# Side-chain swaps in a minibinder against a DUF4352 protein

The target is a DUF4352 domain-containing protein from Mycobacteriaceae. Its site is built mostly from loops, with some strand and helix, and mixes aromatic rings with acidic and small polar side chains.

Target sequence: MRRWVVALGVLAVSLVSCSAEPTENTAADSSPAPRQTPASRPAAHIGQTLDLMRIGGQQIAVTLMEVIAPATVPNGWGAAGKTYLATKLRIENAGTTTIVGNSNSDVSVVGSDDQNYAADFATVTECQDFGYGWFLIPAGSSNTGCVVFALPTGVTAAKVRYSPSSGISDDIGEWLNP

The binder has 65 residues and two helices.

Starting sequence: NQKEEKIKRMMIMLMMKYLILMEKIEKYINGGKNEENMKEVIIYYLEFLVMVRKVKKQLRELLKQ

Predicted structure:
Amino acid sequence: MRRWVVALGVLAVSLVSCSAEPTENTAADSSPAPRQTPASRPAAHIGQTLDLMRIGGQQIAVTLMEVIAPATVPNGWGAAGKTYLATKLRIENAGTTTIVGNSNSDVSVVGSDDQNYAADFATVTECQDFGYGWFLIPAGSSNTGCVVFALPTGVTAAKVRYSPSSGISDDIGEWLNP
Amino acid sequence: NQKEEKIKRMMIMLMMKYLILMEKIEKYINGGKNEENMKEVIIYYLEFLVMVRKVKKQLRELLKQ
């Protein structure tokens, strides 16, 4: 079980070693923190679709359709000191086999405080979740739903992040939320 | 109460993942012990462990309130 995960990690290191030597551009183009970050996509904007790969080679196309902020937790059940928001996503299966996954495990928010926020299990009135976060999508089909977050009051969502296969895939997508 | 509702949702999420994992294990054992079925079991198991970690963290935080 753990051995092929380690082998994949070794291959990724080897690929970085092979590519890092040929291009001096790496040193010129990326100063801040890229040398310690795995390969990643450029950030997108809300409404744009990102083509992402789940572990095992399953392809998905994910669109951040909307960020609803603030969002309303019914019956006054929101936690004190929190502002709720919902990210509305469309997940399309661009592969050839049915996929099963969980949006609450895959989606996170980077706050204006540079902190990462996992999905909250609260519901909001403005949109429907994926059914406890679960989606089952046949090849060529899509599902749309919301993932809810509770941020400290005064913190806004700076980015929405999709990490396929509950973050086990290294193919991470991000959308900027101005 | 909102704590109980959040706990129910977390437990349902975990139970669904566990049931899917058991289905994948059964497929590997009964439907063909091949590399593709074994990889699928491994992937679902790793996802389950990640999900357990996330739920445990969120539950701990919820109980501090």
């Amino acid at each position: 079980m753990r051995r092929w995960v380690v082998a994949l990690g070794v291959l990724a290191v080897s690929l970085v070693s092979c590519s890092a030597e040929p291009t001096e551009n790496t040193a010129a183009d990326s100063s801040p923190a890229p040398r310690q970050t795995p390969a990643s996509r450029p950030a997108a904007h809300i409404g744009q679709t990102l083509d992402l790969m789940r572990i095992g080679g399953q392809q998905i196309a994910v669109t951040l359709m909307e960020v609803i902020a603030p969002a309303t937790v019914p019956n006054g059940w929101g936690a004190a000191g929190k502002t709720y928001l919902a990210t509305k996503l469309r997940i399309e299966n661009a592969g050839t086999t049915t996929i099963v996954g969980n949006s609450n495990s895959d989606v996170s928010v980077v706050g204006s405080d540079d902190q990462n926020y996992a999905a909250d299990f609260a519901t909001v009135t403005e949109c429907q979740d994926f059914g406890y976060g679960w989606f089952l999508i046949p090849a060529g089909s899509s599902n749309t739903g919301c993932v809810v977050f509770a941020l400290p009051t005064g913190v806004t969502a700076a980015k929405v992040r999709y990490s396929p296969s509950s973050g086990i895939s290294d193919d991470i997508g991000e959308w900027l939320n101005p | 109460n909102q704590k109980e509702e959040k706990i129910k949702r977390m437990m349902i999420m975990l139970m669904m993942k566990y049931l899917i994992l058991m289905e994948k294990i059964e497929k590997y054992i009964n439907g063909g012990k091949n590399e593709e079925n074994m990889k699928e079991v491994i992937i679902y198991y790793l996802e389950f462990l990640v999900m357990v970690r996330k739920v445990k963290k969120q539950l701990r935080e919820l109980l501090k309130q």

Helix 1 lies along target Trp77, Phe121, Tyr132 and Trp134, while helix 2 reaches target Ile55 and the loop from Ser165 to Ile168. All structures here are predicted, and every binding verdict is computed from them rather than measured.

Each mutant is made from the reference, the best design so far, initially the starting sequence. Residues belong to the binder unless marked as the target's.

## Methionine 16 to glycine, valine 50 to threonine, glutamine 65 to glutamate

Met16 rests on target Trp134, Val50 meets target Ser166 and Ile168, and Gln65 grazes target Ala79. Relative to the reference, this mutant probably binds the same and is set aside. Positions 16 and 50 largely let go, but the binder shifts, and new contacts, including Arg9 with target Thr123, may compensate.

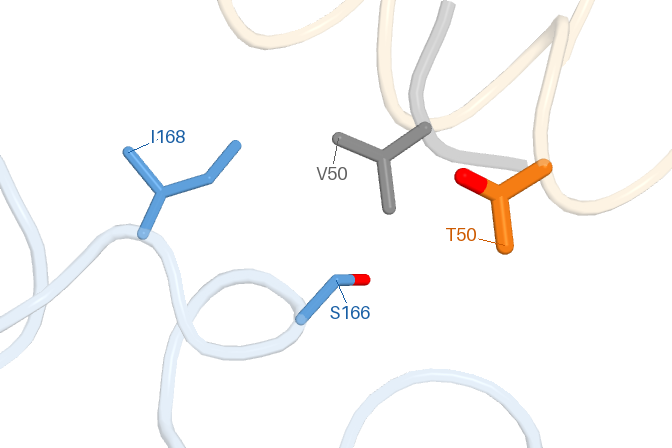
Valine 50 to threonine beside target Ser166 and Ile168, with the old side chain gray, the new orange and target residues blue. In every panel, a dashed line is a polar contact in that particular model; the description keeps to bonds found in a majority of the models.

## Methionine 10 to valine, isoleucine 12 to phenylalanine, tyrosine 45 to tryptophan, valine 50 to leucine

Met10 touches target Phe121, Ile12 target Tyr132, and Val50 target Ser166 and Ile168; Tyr45 has no regular partner. Predicted affinity falls. The mutant cannot be placed reliably, so contacts cannot identify the costly swap.

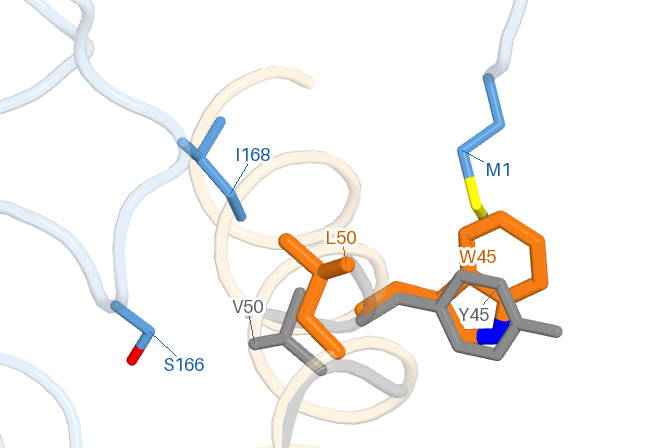
Tyrosine 45 to tryptophan and valine 50 to leucine, with target Met1, Ser166 and Ile168.

## Glutamate 47 to glutamine, valine 50 to tyrosine, glutamine 58 to tyrosine

Glu47 and Val50 sit against the target's Ser165 loop, and Gln58 hydrogen-bonds to the backbone of target Ala119. Carrying these swaps, the binder is impaired in modelled binding. Its position is uncertain; added bulk or lost charge could be responsible.

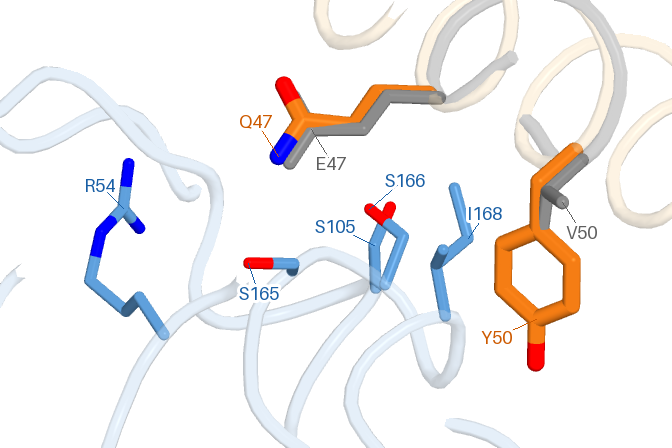
Glutamate 47 to glutamine and valine 50 to tyrosine, with target Ser165, Ser166 and Ile168.

## Methionine 10 to glycine, glutamate 47 to aspartate, methionine 51 to phenylalanine

Met10 contacts target Phe121, Glu47 target Ser165 and Ile168, and Met51 target Asn102 and Trp134. This mutant is predicted to bind worse than the reference. No dependable arrangement emerges, and the swaps cannot be judged separately.

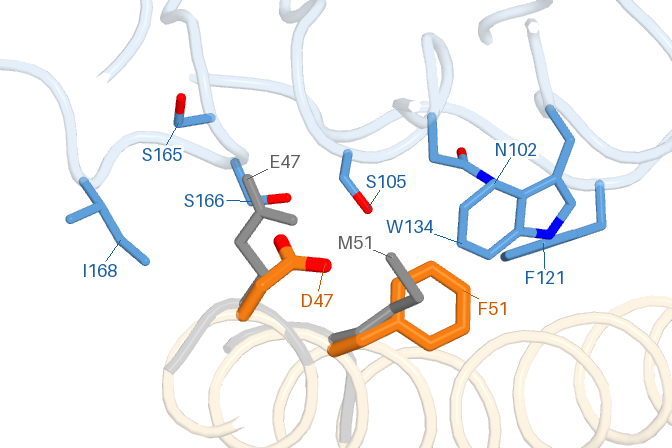
Glutamate 47 to aspartate and methionine 51 to phenylalanine, with target Asn102, Trp134 and Ser165.

## Glutamine 58 to arginine

Gln58 bonds to the backbone of target Ala119 and leans on target Phe121. Computed affinity is roughly retained, and the reference stays. In a shifted pose, Arg58 forms a salt bridge with target Asp120, apparently an even trade.

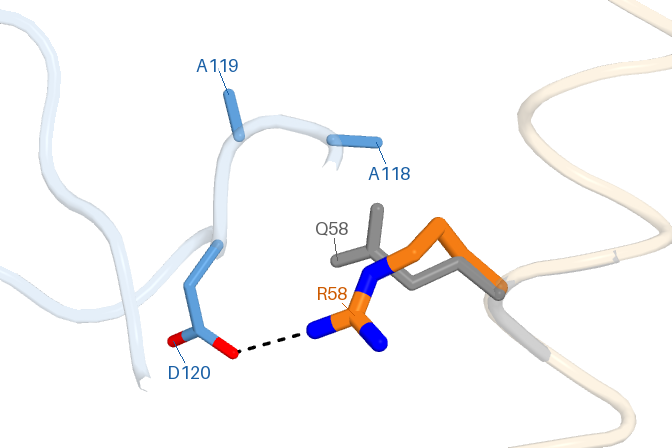
Glutamine 58 to arginine, with target Ala118, Ala119 and Asp120.

## Glutamate 47 to asparagine

Glu47 lies against target Ser165 and Ile168. With this swap alone, predicted binding is impaired. The model finds no convincing placement; asparagine is shorter and neutral, so reach, charge or both may matter.

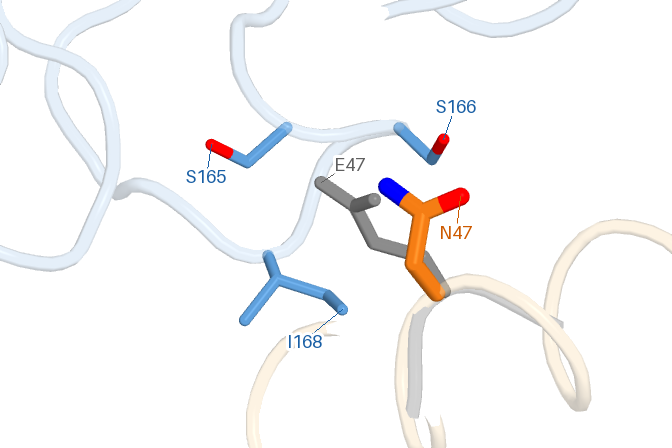
Glutamate 47 to asparagine, with target Ser165, Ser166 and Ile168.

## Glutamine 2 to tyrosine, glutamine 58 to arginine, glutamine 65 to glutamate

Gln2 touches target Trp77 and bonds to its backbone, Gln58 engages target Ala119 and Phe121, and Gln65 brushes target Ala79. This mutant is predicted to bind better and becomes the reference, with all three swaps.

Tyr2 lies on target Trp77 without the hydrogen bond, and Arg58 meets target Ala118 and pairs with target Asp120. Glu65 sits near that same acid, while Lys54 gains a bond to the backbone of target Ser166. Aromatic packing by Tyr2 is a plausible contributor, since Arg58 alone made little difference, but no mutant isolates it.

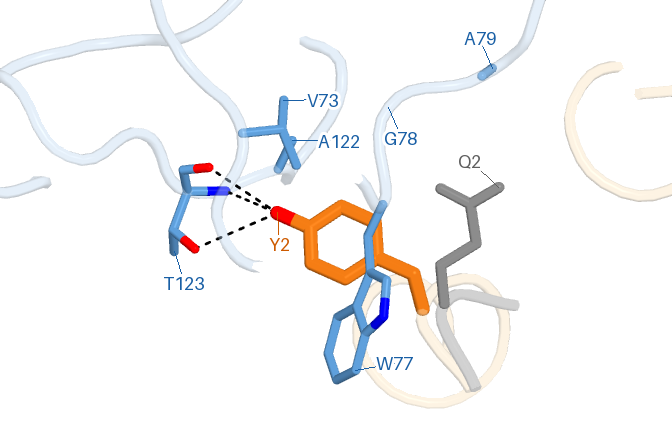
Glutamine 2 to tyrosine, with target Trp77, Gly78 and Ala79.

## Glutamate 47 to leucine

Glu47 now hydrogen-bonds to target Ser166 and fits against its loop, despite lying near target Asp106. Predicted affinity is diminished. The pose is unresolved, but as both leucine and asparagine fall short, this spot may need a long, acidic hydrogen-bond acceptor.

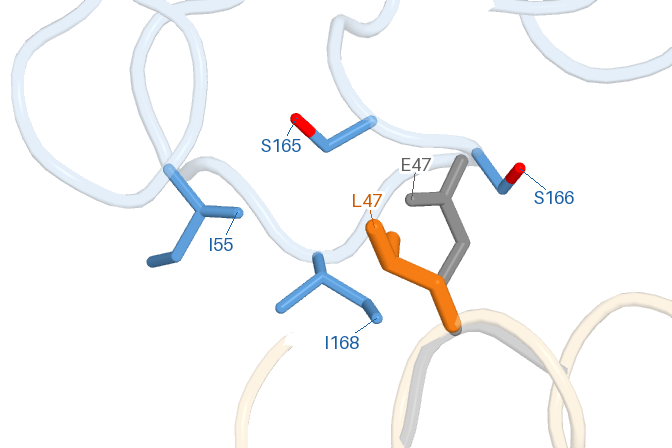
Glutamate 47 to leucine, with target Ile55, Ser165, Ser166 and Ile168.

## Methionine 10 to glutamine, methionine 16 to alanine, isoleucine 43 to methionine

The original residues cover target Phe121, Trp134 and Ile55, respectively. Carrying these swaps, the binder is severely impaired in modelled binding. It has no trustworthy placement, perhaps because hydrophobic contacts on both helices change together.

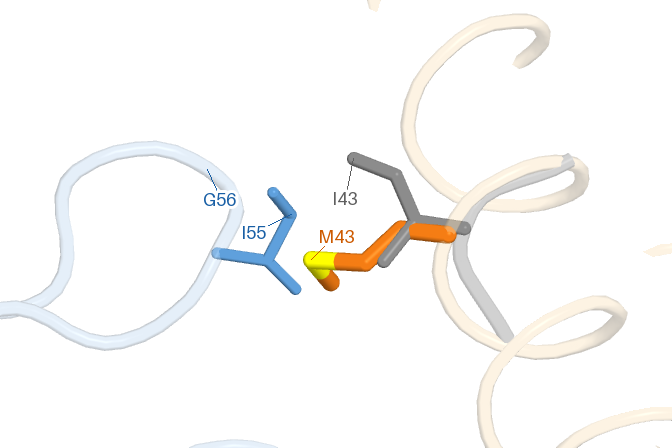
Isoleucine 43 to methionine, with target Ile55 and Gly56.

## Glutamate 65 to methionine

Glu65, at the chain's end, sits near the like charge of target Asp120. Relative to the reference, the mutant is expected to bind worse. Met65 finds no lasting partner. The contacts do not explain this, since removing a repulsion should help.

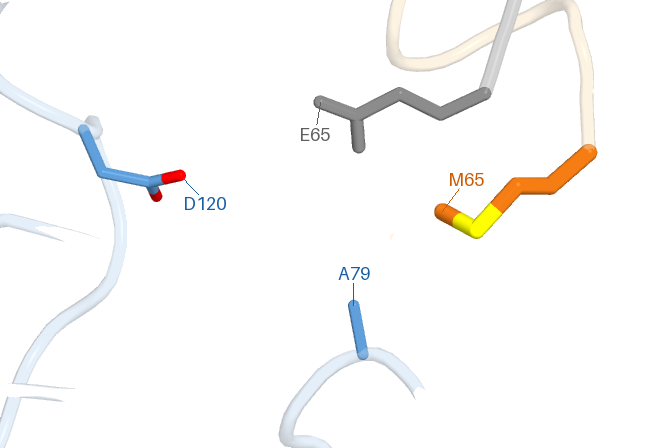
Glutamate 65 to methionine, with target Ala79 and Asp120.

## Isoleucine 20 to methionine, isoleucine 42 to arginine, lysine 54 to glutamine, lysine 57 to glutamate

Ile20 touches target Trp134, and Lys54 bonds to the backbone of target Ser105 and Ser166; Ile42 and Lys57 make no persistent contact. Computed affinity improves, and all four swaps enter the reference.

Met20 reaches both target Val100 and Trp134, and Gln54 hydrogen-bonds to target Ser105, though Glu47 slips off target Ser165. Arg42 and Glu57 remain unengaged. Methionine's reach or glutamine's polar fit may help, but the credit cannot be divided.

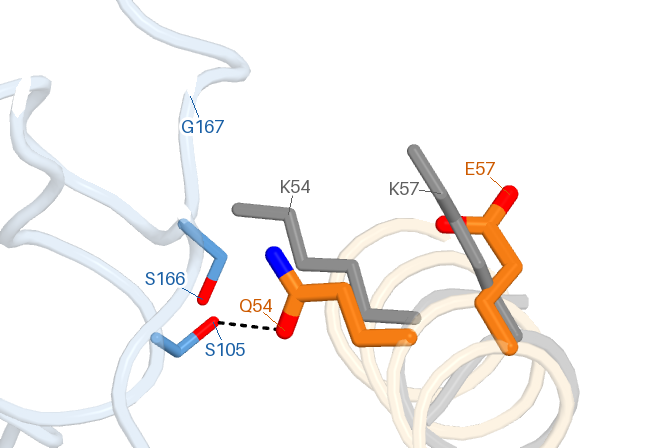
Lysine 54 to glutamine and lysine 57 to glutamate, with target Ser105, Ser166 and Gly167.

## Methionine 16 to glycine

Met16 presses against target Trp134. With this single swap, predicted binding is greatly improved, and the mutant becomes the reference.

Gly16 hardly reaches the ring, and the binder moves. Lys8 now touches and hydrogen-bonds to target Tyr132, and Arg9 reaches target Thr123. Meanwhile Met13 and Met51 leave target Trp134, and Val50 leaves target Ile168. Glycine usually destabilizes a helix, but removing bulk here may let helix 1 settle more favorably. The same swap brought no net gain alongside Thr50 and Glu65 in the starting design, and alanine appeared in a much poorer combination, so the benefit likely depends on the other residues.

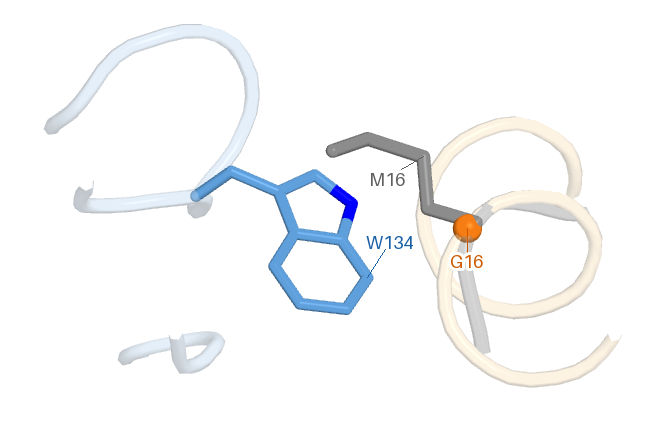
Methionine 16 to glycine, with target Trp134.

## Tyrosine 18 to phenylalanine

Tyr18 has no consistent contact with the target. The mutant is predicted to bind about the same and is not kept. The pose shifts, but Phe18 is equally unengaged, suggesting the hydroxyl is dispensable.

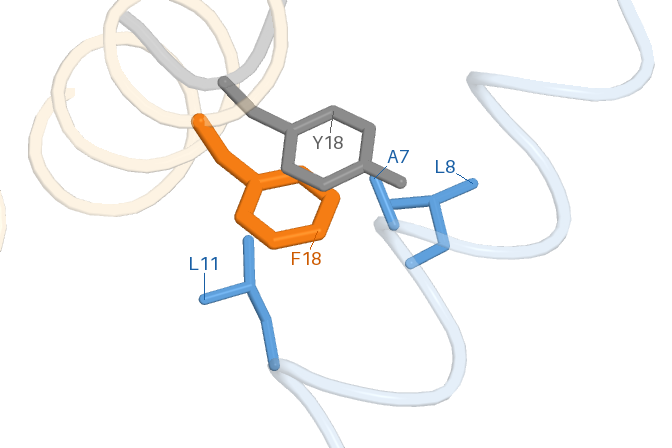
Tyrosine 18 to phenylalanine, with target Ala7, Leu8 and Leu11.

## Glutamate 5 to methionine, lysine 6 to histidine, lysine 17 to isoleucine, tyrosine 45 to valine

Glu5 skims target Tyr132, Lys6 forms a salt bridge with target Asp120, Lys17 rests on target Trp134, and Tyr45 lacks a stable partner. Modelled affinity declines. Met5 gains target Trp77 and Ala122, His6 hydrogen-bonds to target Asp120, and Ile17 keeps target Trp134, but the binder shifts and Lys8 loses target Tyr132. That loss and the missing salt bridge may outweigh the new packing.

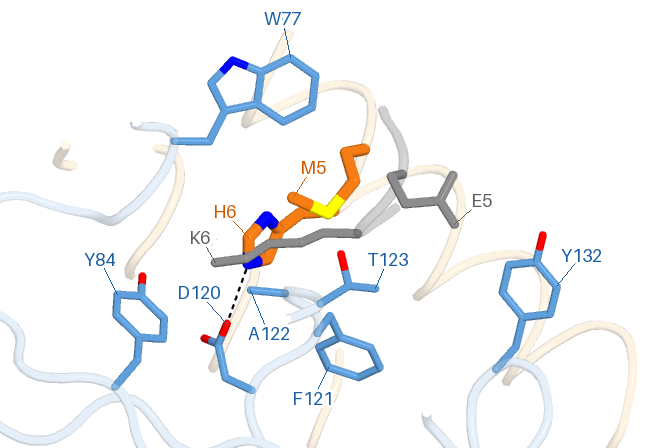
Lysine 6 to histidine and glutamate 5 to methionine, with target Trp77, Asp120, Ala122 and Tyr132.

## Arginine 9 to lysine, glutamate 47 to arginine, valine 52 to phenylalanine

Arg9 lies among target Phe121, Thr123 and Tyr132 and pairs with target Asp129. Glu47 bonds to target Ser166, while Val52 has no regular partner. Carrying these swaps, the binder is heavily impaired in predicted binding. No clear pose remains, possibly because polar anchors on both helices are disturbed.

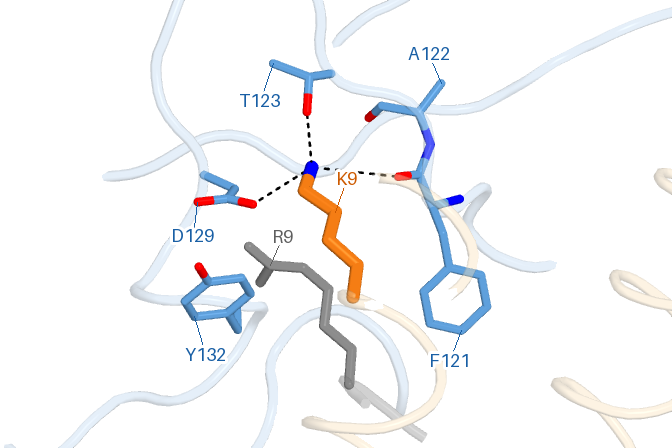
Arginine 9 to lysine, with target Phe121, Asp129 and Tyr132.

## Glutamate 5 to glycine, tyrosine 18 to lysine, glutamate 65 to leucine

Glu5 grazes target Tyr132, Tyr18 is unengaged, and Glu65 now rests on target Ala79. Relative to the reference, this mutant is expected to bind far worse. Its placement is unreliable and the old contacts explain little, though another glycine might weaken helix 1.

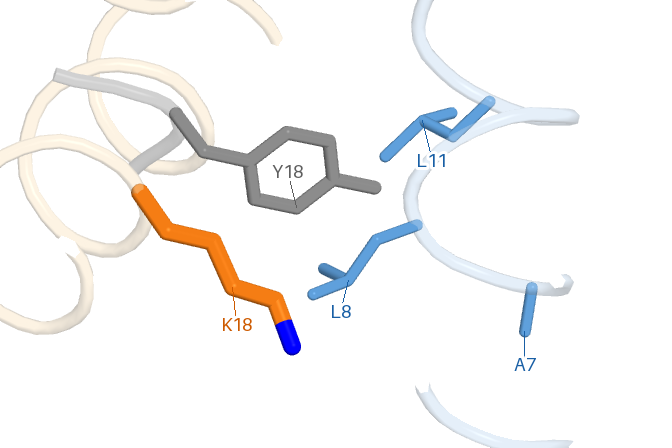
Tyrosine 18 to lysine, with target Ala7, Leu8 and Leu11.

## Methionine 13 to arginine, tyrosine 18 to glutamate, glutamate 65 to alanine

Met13 nestles against target Asn102 and Phe121, Tyr18 has no fixed partner, and Glu65 touches target Ala79. Predicted affinity drops sharply. The complex is poorly defined; burying a charge at position 13 could be costly, but the other swaps may contribute.

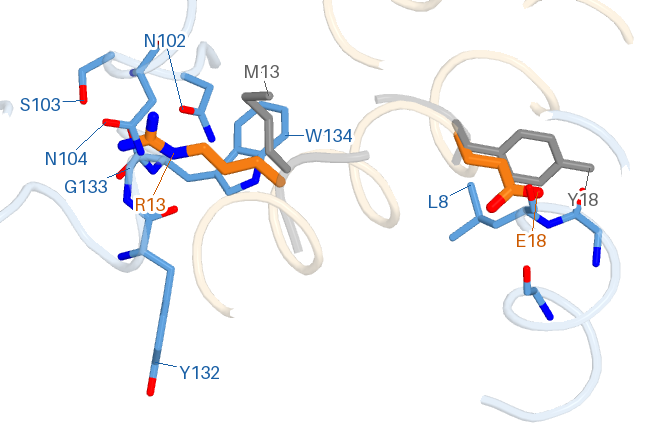
Methionine 13 to arginine and tyrosine 18 to glutamate, with target Leu8, Asn102, Tyr132 and Trp134.

## The resulting design and what the target wants

The best design is the one produced by the lone swap of methionine 16 to glycine, and it is predicted to bind far better than the start. It also carries Tyr2, Met20, Arg42, Gln54, Glu57, Arg58 and Glu65.

Final sequence: NYKEEKIKRMMIMLMGKYLMLMEKIEKYINGGKNEENMKEVRIYYLEFLVMVRQVKERLRELLKE

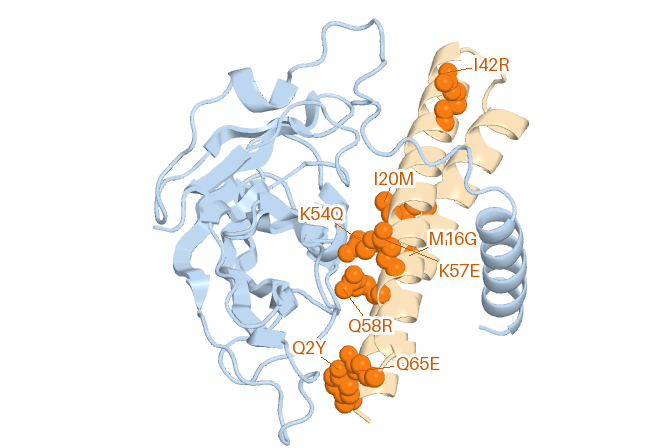
The whole final complex, with the target pale blue, the binder pale orange and side chains that differ from the start as orange spheres.

Along helix 1, the predictions favor covering the target's aromatic rings with nonpolar surface: Tyr2 on target Trp77, Met10 and Met13 on target Phe121, Ile12 on target Tyr132, and Met20 and the long Lys17 side chain on target Trp134. Basic side chains supply the polar links, Lys6 to target Asp120, Arg9 to target Asp129 and Lys8 to target Tyr132. In this setting, position 16 does better as glycine than as methionine.

On helix 2, they favor hydrophobic Ile43 against target Ile55, Met51 against target Ser105, polar Gln54 bonding to the backbone of target Asn104, and Arg58 alongside target Phe121. Most of these preferences rest on modelled contacts or combined swaps, whereas single swaps support glutamate at 47, beside target Ser166, and at 65.

The predictions argue most consistently against replacing Glu47. More tentatively, they disfavor disturbing Met10, Met13 or the salt bridges, or putting a charge at position 18.